# Side-chain substitutions in a minibinder against a carboxymuconolactone decarboxylase family protein

The target was a carboxymuconolactone decarboxylase family protein from the Terrabacteria group, possibly a single domain of it. Its binding site was mostly helical, with a short loop, and mixed nonpolar and charged side chains.

Target sequence: MDNQGVIIMALIQLSENGTTPFQKLLGYNKDIMLSWSNLSESLETDNQLSSDLKEEIRSMLAQNHGCAYCKAKGKPSGKFTDEKSMICLGFVDVYMKLGTEIPDYILQTLNDHLTEAEMSELIAFITFTTCQQYFGAIMKLEV

Starting binder, 63 residues: SEFLRDLFEKFAKQPKKSDYSDEYREKVEEAIKRMFKSALSDEEFEKYERMFDRIVDSDDDDQ

Predicted starting complex, target first:
Amino acid sequence: MDNQGVIIMALIQLSENGTTPFQKLLGYNKDIMLSWSNLSESLETDNQLSSDLKEEIRSMLAQNHGCAYCKAKGKPSGKFTDEKSMICLGFVDVYMKLGTEIPDYILQTLNDHLTEAEMSELIAFITFTTCQQYFGAIMKLEV
Amino acid sequence: SEFLRDLFEKFAKQPKKSDYSDEYREKVEEAIKRMFKSALSDEEFEKYERMFDRIVDSDDDDQ
Repeated sequence: MDNQGVIIMALIQLSENGTTPFQKLLGYNKDIMLSWSNLSESLETDNQLSSDLKEEIRSMLAQNHGCAYCKAKGKPSGKFTDEKSMICLGFVDVYMKLGTEIPDYILQTLNDHLTEAEMSELIAFITFTTCQQYFGAIMKLEV
Repeated sequence: SEFLRDLFEKFAKQPKKSDYSDEYREKVEEAIKRMFKSALSDEEFEKYERMFDRIVDSDDDDQ
């Protein structure tokens, strides 16, 4: 239980290290918390995919993965209409249904329409976000 | 979109006799339909949904 005007619920007590409740769950090992947070920031920043699109992806995944804290950060907006964004968001739907057992022809179609750099970043972001949301879900992190 | 047309064409060319179970194939088909539903208007999606269903049922037509 963290504090104050916002009730934070989690499986374990939050540590003294970190800024967010999520970071404080990791903060019992400061090196892990920092490495995790640096990777998260690198993946969330504008690069091959815009940070705005990646936030949409994150919010879609949060609806599916059982992390109440992650889900509370926002719902999918549905605002994207450009083709590349719709390709990425459609693939997120496929991923949520199939996990890693995705037919080669779907992956090949994706790769035919995204650059290798875009493909790499999309899949890295999706899988890392899944990892984060599983951690939050298992730790019962709630707002 | 060019992506959705390309995906649909590849889906339509898949052999019906695959190593995948019927249950897995049904999940894949539903995932693809959901991708189309998310990308298209209701009217456009209904057109593609009928085309998906026709492909799935085409074994009876091929006999």

The binder's first helix lay against target Ile87, Tyr105, Ile106, Thr109 and His113. Its second helix ran from target Gly90 to the loop containing Pro103. Each step made one or more substitutions in the parent, the best design up to that point. No affinity measurements underlie what follows: structures and outcomes alike were computed.

## Step 1: p.Ser38Asn

Binder Ser38, in the second helix, hydrogen-bonded to target Asp93. The p.Ser38Asn change was predicted to help binding, and the variant became the parent.

Asn38 kept that bond, and binder Glu30 gained a salt bridge with target Lys97. The longer amide may have met the carboxylate more comfortably.

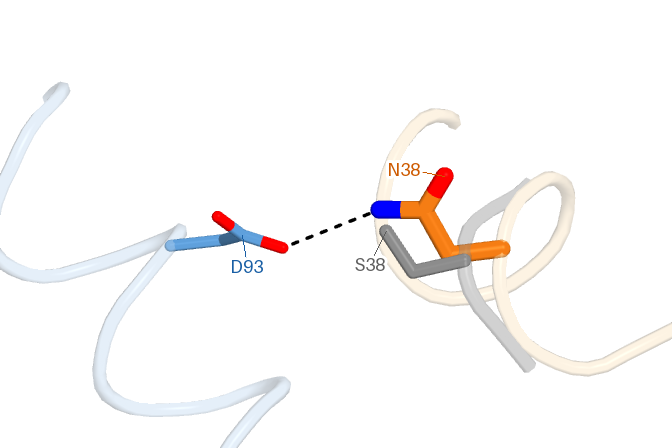
p.Ser38Asn beside target Asp93, with the old side chain gray, the new one orange and target residues blue. Dashes in these pictures mark polar contacts in a single prediction; only those that persist from model to model count as bonds in the text.

## Step 2: p.Leu7Val

Binder Leu7, in the first helix, rested on target Tyr105, Ile106 and Thr109. Applied to the parent, p.Leu7Val yielded a much looser predicted binder and was discarded.

Val7 reached only Thr109, and the bridge from binder Glu30 disappeared. Valine was probably too short here, and its beta branch is also less suited to a helix.

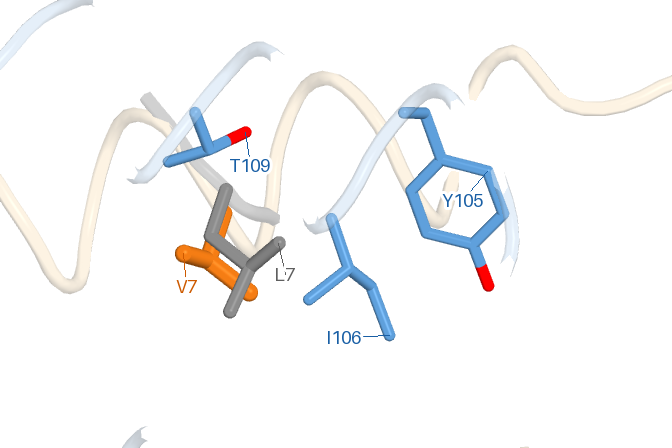
p.Leu7Val with target Tyr105, Ile106 and Thr109.

## Step 3: p.Phe3Tyr and p.Glu30Asn

Binder Phe3, early in the first helix, contacted target Ile87, Thr109 and His113, while Glu30, in the second, paired with target Lys97. The double variant was dropped, with far worse predicted binding.

It could not be placed reliably on the target, so its contacts were unknown. An added hydroxyl in a snug site or the loss of a negative charge might have been responsible.

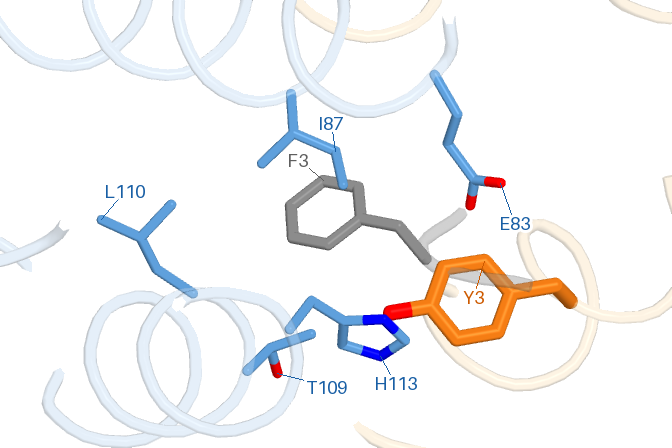
p.Phe3Tyr, laid onto the earlier design's pose, near target Ile87, Thr109 and His113.

## Step 4: p.Arg34Asp and p.Ala39Arg

In the binder's second helix, Arg34 leaned on target Asp93 and Ala39 only grazed target Met86. With p.Arg34Asp and p.Ala39Arg, predicted binding improved, and both were carried forward.

Asp34 formed a salt bridge with target Lys97, replacing the one from binder Glu30. Arg39 lay along target Met86, Leu89 and Gly90 and paired with Asp93. Each new charge thus faced its opposite, a plausible reason for the gain, although the two contributions were not separated.

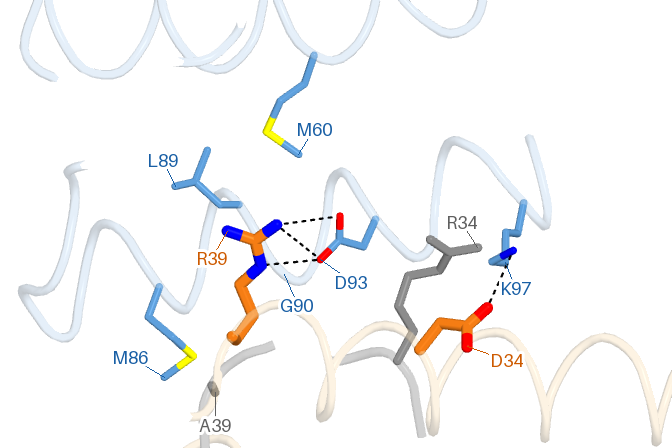
p.Arg34Asp and p.Ala39Arg with target Met86, Leu89, Gly90, Asp93 and Lys97.

## Step 5: p.Phe11Gly and p.Gln14Leu

Binder Phe11 and Gln14, in the first helix, both pressed against target Tyr105. Following these substitutions, the modelled complex was much less stable, and the parent stayed.

Leu14 still met Tyr105, but Gly11 scarcely did, and binder Ile32 lost contact with it. Glycine removes packing surface and loosens helices, making it the likelier, though unproven, cause.

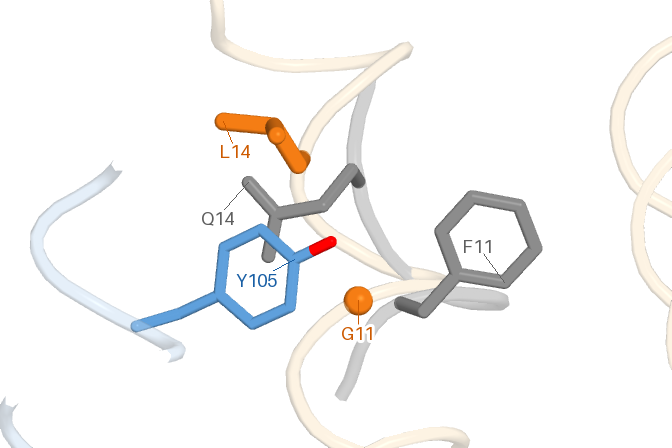
p.Phe11Gly and p.Gln14Leu beside target Tyr105.

## Step 6: p.Val28Ile

Binder Val28, in the second helix, sat against target Leu98 and Pro103. The p.Val28Ile change was about neutral for predicted binding and was not retained.

Ile28 touched the same residues, while binder Tyr20 replaced Tyr24 against Pro103. The patch apparently accepted an extra carbon without rewarding it.

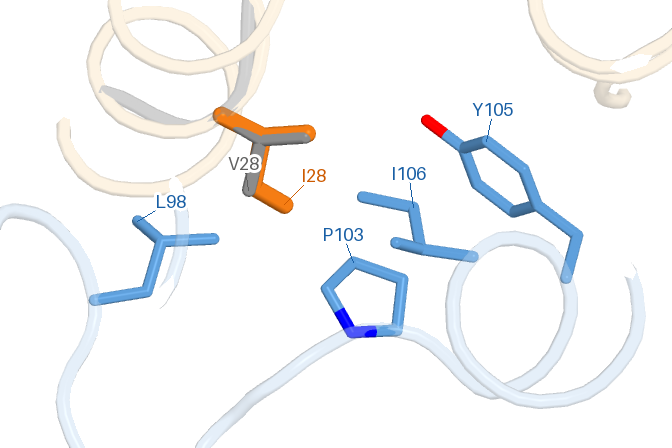
p.Val28Ile with target Leu98 and Pro103.

## Step 7: p.Ser1Lys and p.Phe3Trp

Binder Ser1, at the amino terminus, hydrogen-bonded to target Glu83. Binder Phe3 did so through its backbone and also contacted target Met86, Ile87, Thr109 and His113. Together, p.Ser1Lys and p.Phe3Trp yielded a much looser predicted binder and were set aside.

Lys1 lay on Met86, Trp3 touched only Glu83 and Ile87, and the hydrogen bonds were gone. The indole may have fitted the phenyl ring's site poorly, though the lysine could also have contributed.

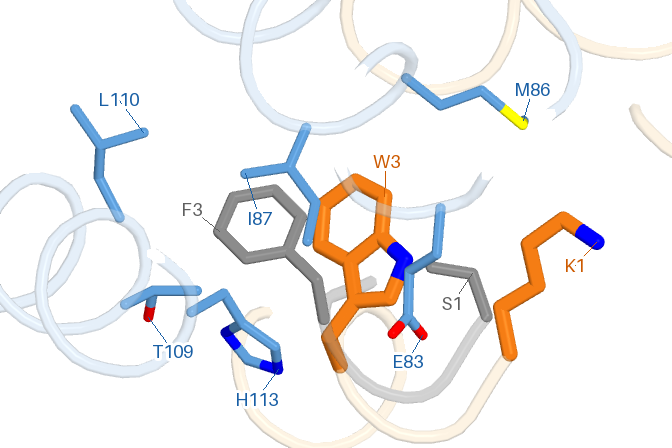
p.Ser1Lys and p.Phe3Trp with target Glu83, Met86, Ile87, Thr109 and His113.

## Step 8: p.Tyr24Arg

Binder Tyr24, in the second helix, lay on target Glu101 and Pro103 and hydrogen-bonded to the Glu101 backbone. The p.Tyr24Arg variant brought no clear gain or loss in predicted binding, so tyrosine remained.

Arg24 merely brushed that target loop, suggesting that the tyrosine's contacts had contributed little.

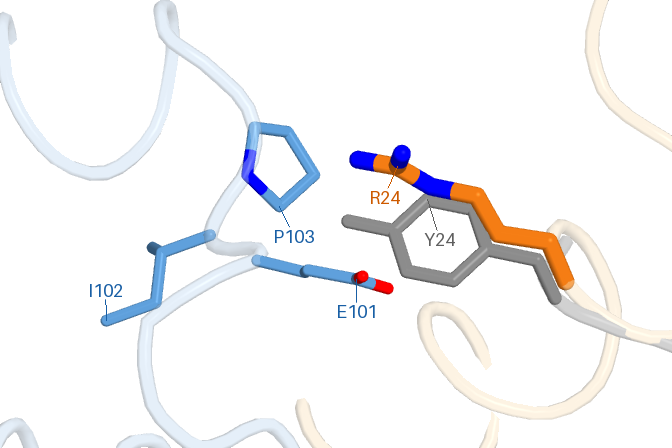
p.Tyr24Arg beside target Glu101, Ile102 and Pro103.

## Step 9: p.Ser1Gly, p.Leu4Met, p.Lys10Met and p.Asn38Gln

Binder Ser1 bonded to target Glu83, Leu4 touched target Met86, and Asn38 rested on target Asp93. Binder Lys10, in the first helix, hydrogen-bonded to target Thr109 and paired with Asp112. With these four substitutions, predicted binding weakened sharply, and none was kept.

Met4 preserved its contact, but Gly1 had no stable partner, and Met10 and Gln38 only skimmed Thr109 and Asp93, respectively. Losing several polar interactions together probably mattered, but no single substitution could be blamed.

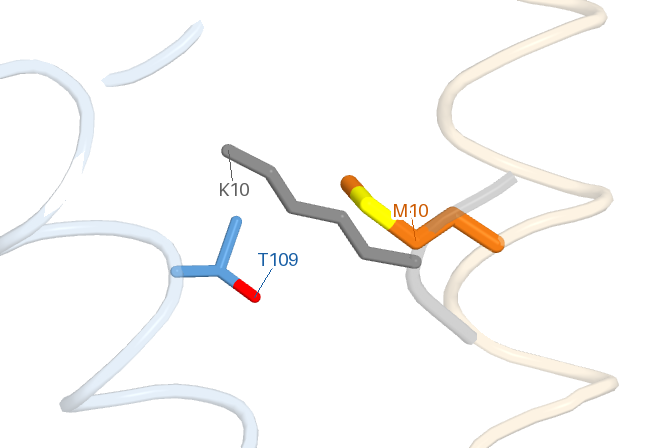
p.Lys10Met near target Thr109, with the old binder laid onto the new pose.

## Step 10: p.Phe3Leu, p.Asp6Arg, p.Lys10Arg and p.Val28Tyr

Binder Phe3 sat between target Ile87 and His113, and Asp6 hydrogen-bonded to His113 near the like-charged target Asp112. Binder Lys10 engaged target Thr109 and Asp112, while Val28 touched target Leu98 and Pro103. Following these substitutions, the complex was predicted to be far less stable, and the parent was unchanged.

Leu3 covered less of the target, Arg6 found no lasting partner, and Arg10 hardly reached Thr109. Tyr28 gained a hydrogen bond to target Tyr105, but binder Leu7 lost Tyr105 and Ile106. The first helix seemed less well seated, despite new positive charge that might have suited Asp112.

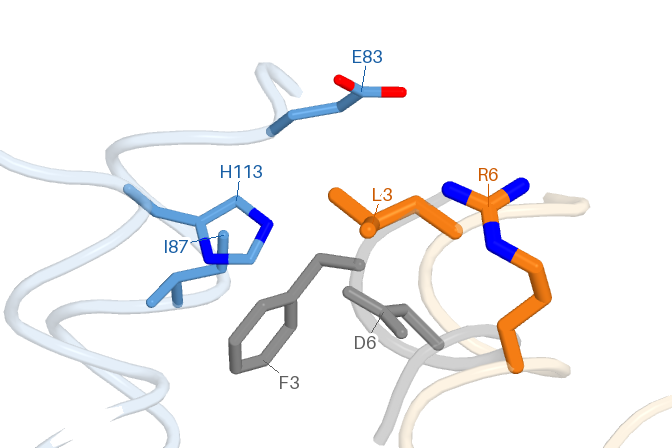
p.Phe3Leu and p.Asp6Arg with target Glu83, Ile87 and His113, the old binder laid onto the new pose.

## Step 11: p.Arg39Phe

Binder Arg39 stretched across target Met86, Leu89 and Gly90 to pair with Asp93. The p.Arg39Phe change hurt predicted binding and was rejected.

Phe39 touched target Met86 and Ile87 but could form no salt bridge. This isolated substitution suggested that the site preferred arginine's long chain and charged tip to a nonpolar ring.

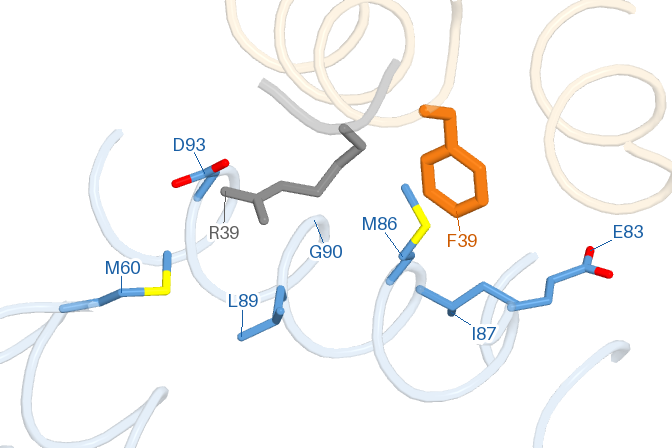
p.Arg39Phe with target Met86, Ile87, Leu89, Gly90 and Asp93.

## Step 12: p.Pro15Leu

Binder Pro15, late in the first helix, had no persistent target contact. Applied to the parent, p.Pro15Leu yielded a tighter predicted binder, which became the new parent.

Leu15 only grazed target Tyr105, but binder Phe11 gained target Ile106 and Thr109, while the amino terminus lost its hydrogen bonds to target Glu83. The benefit may have been indirect: proline lacks a backbone amide hydrogen, and replacing it could have let the helix settle differently.

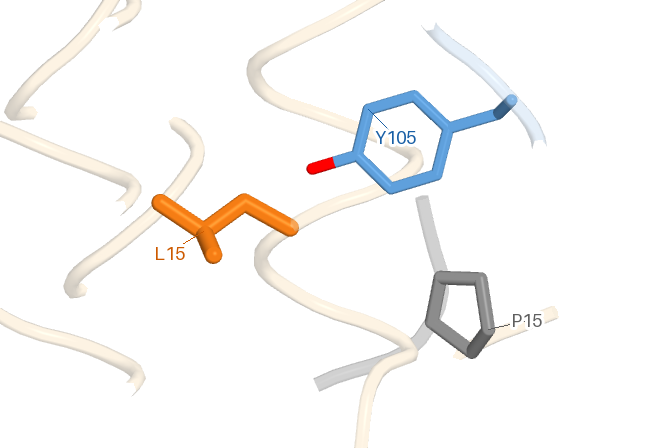
p.Pro15Leu near target Tyr105, with the old binder laid onto the new pose.

## Step 13: p.Ser1Asn, p.Leu7Glu, p.Phe11Leu and p.Tyr20His

By now, binder Ser1 had no regular partner and Leu7 only brushed target Ile87 and Thr109. Binder Phe11 contacted target Tyr105, Ile106 and Thr109, and Tyr20, in the loop between the helices, touched target Pro103. This variant was predicted to bind better and was kept as the parent.

Glu7 lay against target His113 and hydrogen-bonded to it. His20 retained Pro103 and bonded to Tyr105, Leu11 still covered Tyr105 and Ile106, and Asn1 grazed target Met86. The new hydrogen bonds may have outweighed the loss of one between binder Asn38 and target Asp93, but the credit belonged to the group.

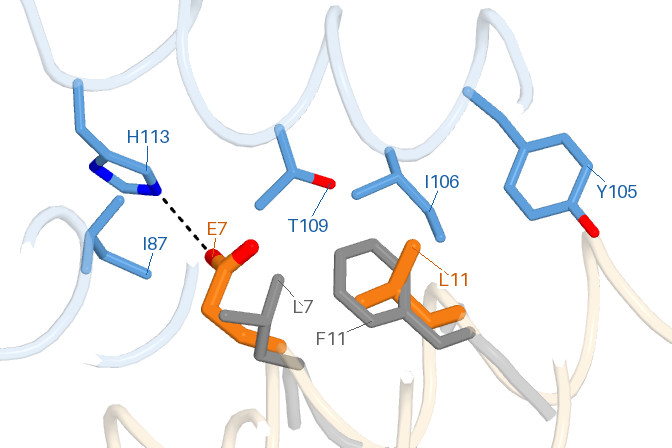
p.Leu7Glu and p.Phe11Leu with target Ile87, Tyr105, Ile106, Thr109 and His113.

## Step 14: p.Lys27Arg

Binder Lys27, in the second helix, rested on target Leu98. With p.Lys27Arg, predicted binding held roughly steady, and lysine stayed.

Arg27 made the same contact, presumably because either side chain could offer leucine a nonpolar stem.

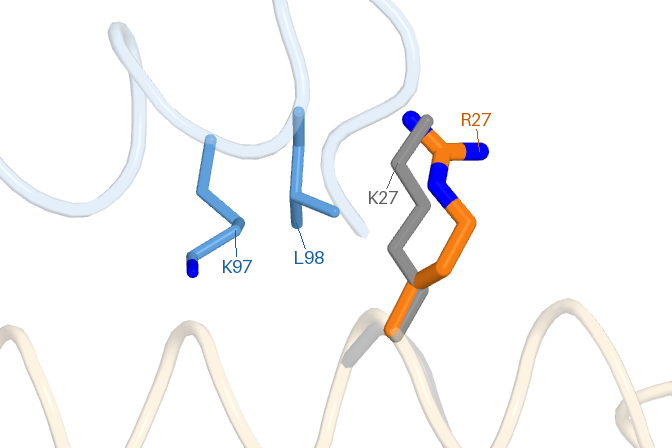
p.Lys27Arg beside target Lys97 and Leu98.

## Step 15: p.Ala31Ser and p.Met35Glu

In the binder's second helix, Ala31 nestled against target Val94, Lys97 and Leu98, and Met35 covered target Gly90 and Val94. Following these substitutions, the computed complex was much less stable, and both were discarded.

Ser31 and Glu35 touched the same residues, although binder Leu11 lost target Ile106. Placing a hydroxyl and a carboxylate against a largely nonpolar surface probably stripped them of water without compensation. Glu35 was also near the negatively charged target Asp93.

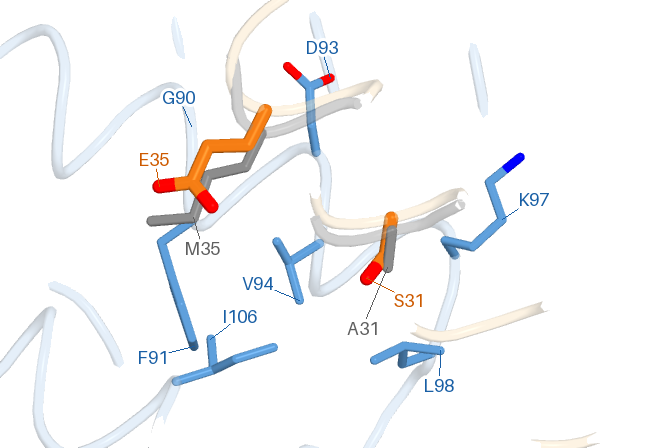
p.Ala31Ser and p.Met35Glu with target Gly90, Asp93, Val94, Lys97 and Leu98.

## Step 16: p.Tyr24Glu

Binder Tyr24 still lay on target Glu101 and Pro103, bonded to the Glu101 backbone. The p.Tyr24Glu change was about neutral for predicted binding and was not adopted.

Glu24 made no sustained target contact. As with arginine, giving up the tyrosine's interactions appeared to cost little.

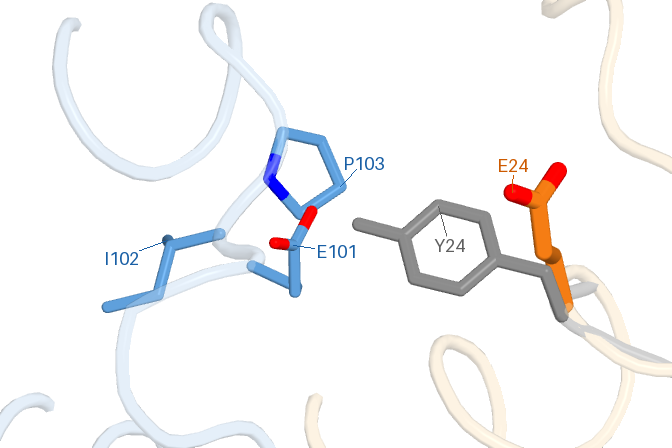
p.Tyr24Glu near target Glu101, Ile102 and Pro103.

## The resulting design

The best design came from step 13 and carried p.Ser1Asn, p.Leu7Glu, p.Phe11Leu, p.Pro15Leu, p.Tyr20His, p.Arg34Asp, p.Ser38Asn and p.Ala39Arg. It was predicted to bind far better than the starting binder, with a confidently modelled interface.

Final sequence: NEFLRDEFEKLAKQLKKSDHSDEYREKVEEAIKDMFKNRLSDEEFEKYERMFDRIVDSDDDDQ

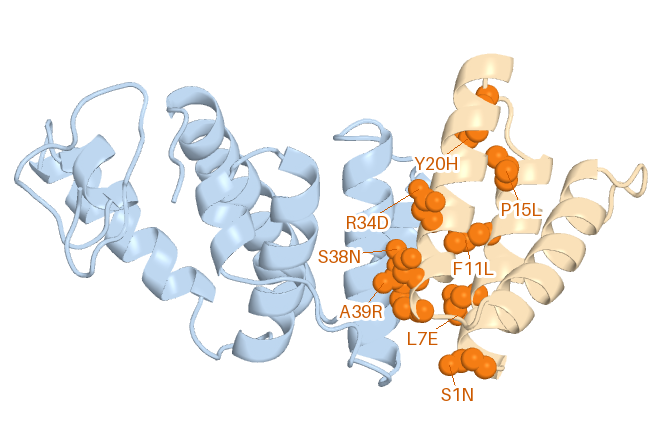
The whole final complex, with the target pale blue, the binder pale orange and side chains that differ from the start as orange spheres.

## What the predictions favored

Along the binder's second helix, the predictions favored nonpolar Ala31 and Met35 over target Val94, bordered by complementary charges: Arg39 for target Asp93, and Glu30 and Asp34 for target Lys97. Asparagine was preferred to serine at binder position 38, although its hydrogen bond did not persist.

Along the first helix, they favored Phe3 against target Ile87 and His113, a sizeable nonpolar residue at position 11 against target Tyr105 and Ile106, and leucine over proline at 15. Position 7 seemed to need reach, supplied by leucine or, in the later design, by glutamate bonding to target His113. In the binder's loop, His20 offered a hydrogen bond to target Tyr105. Binder position 24 tolerated either charge, and 27 and 28 accepted conservative substitutions.

The clearest choices to avoid were valine at binder position 7 and phenylalanine at 39. Replacing Phe3 or Lys10, putting glycine at 11, and making 31 and 35 polar also accompanied large predicted losses, though only in combined substitutions.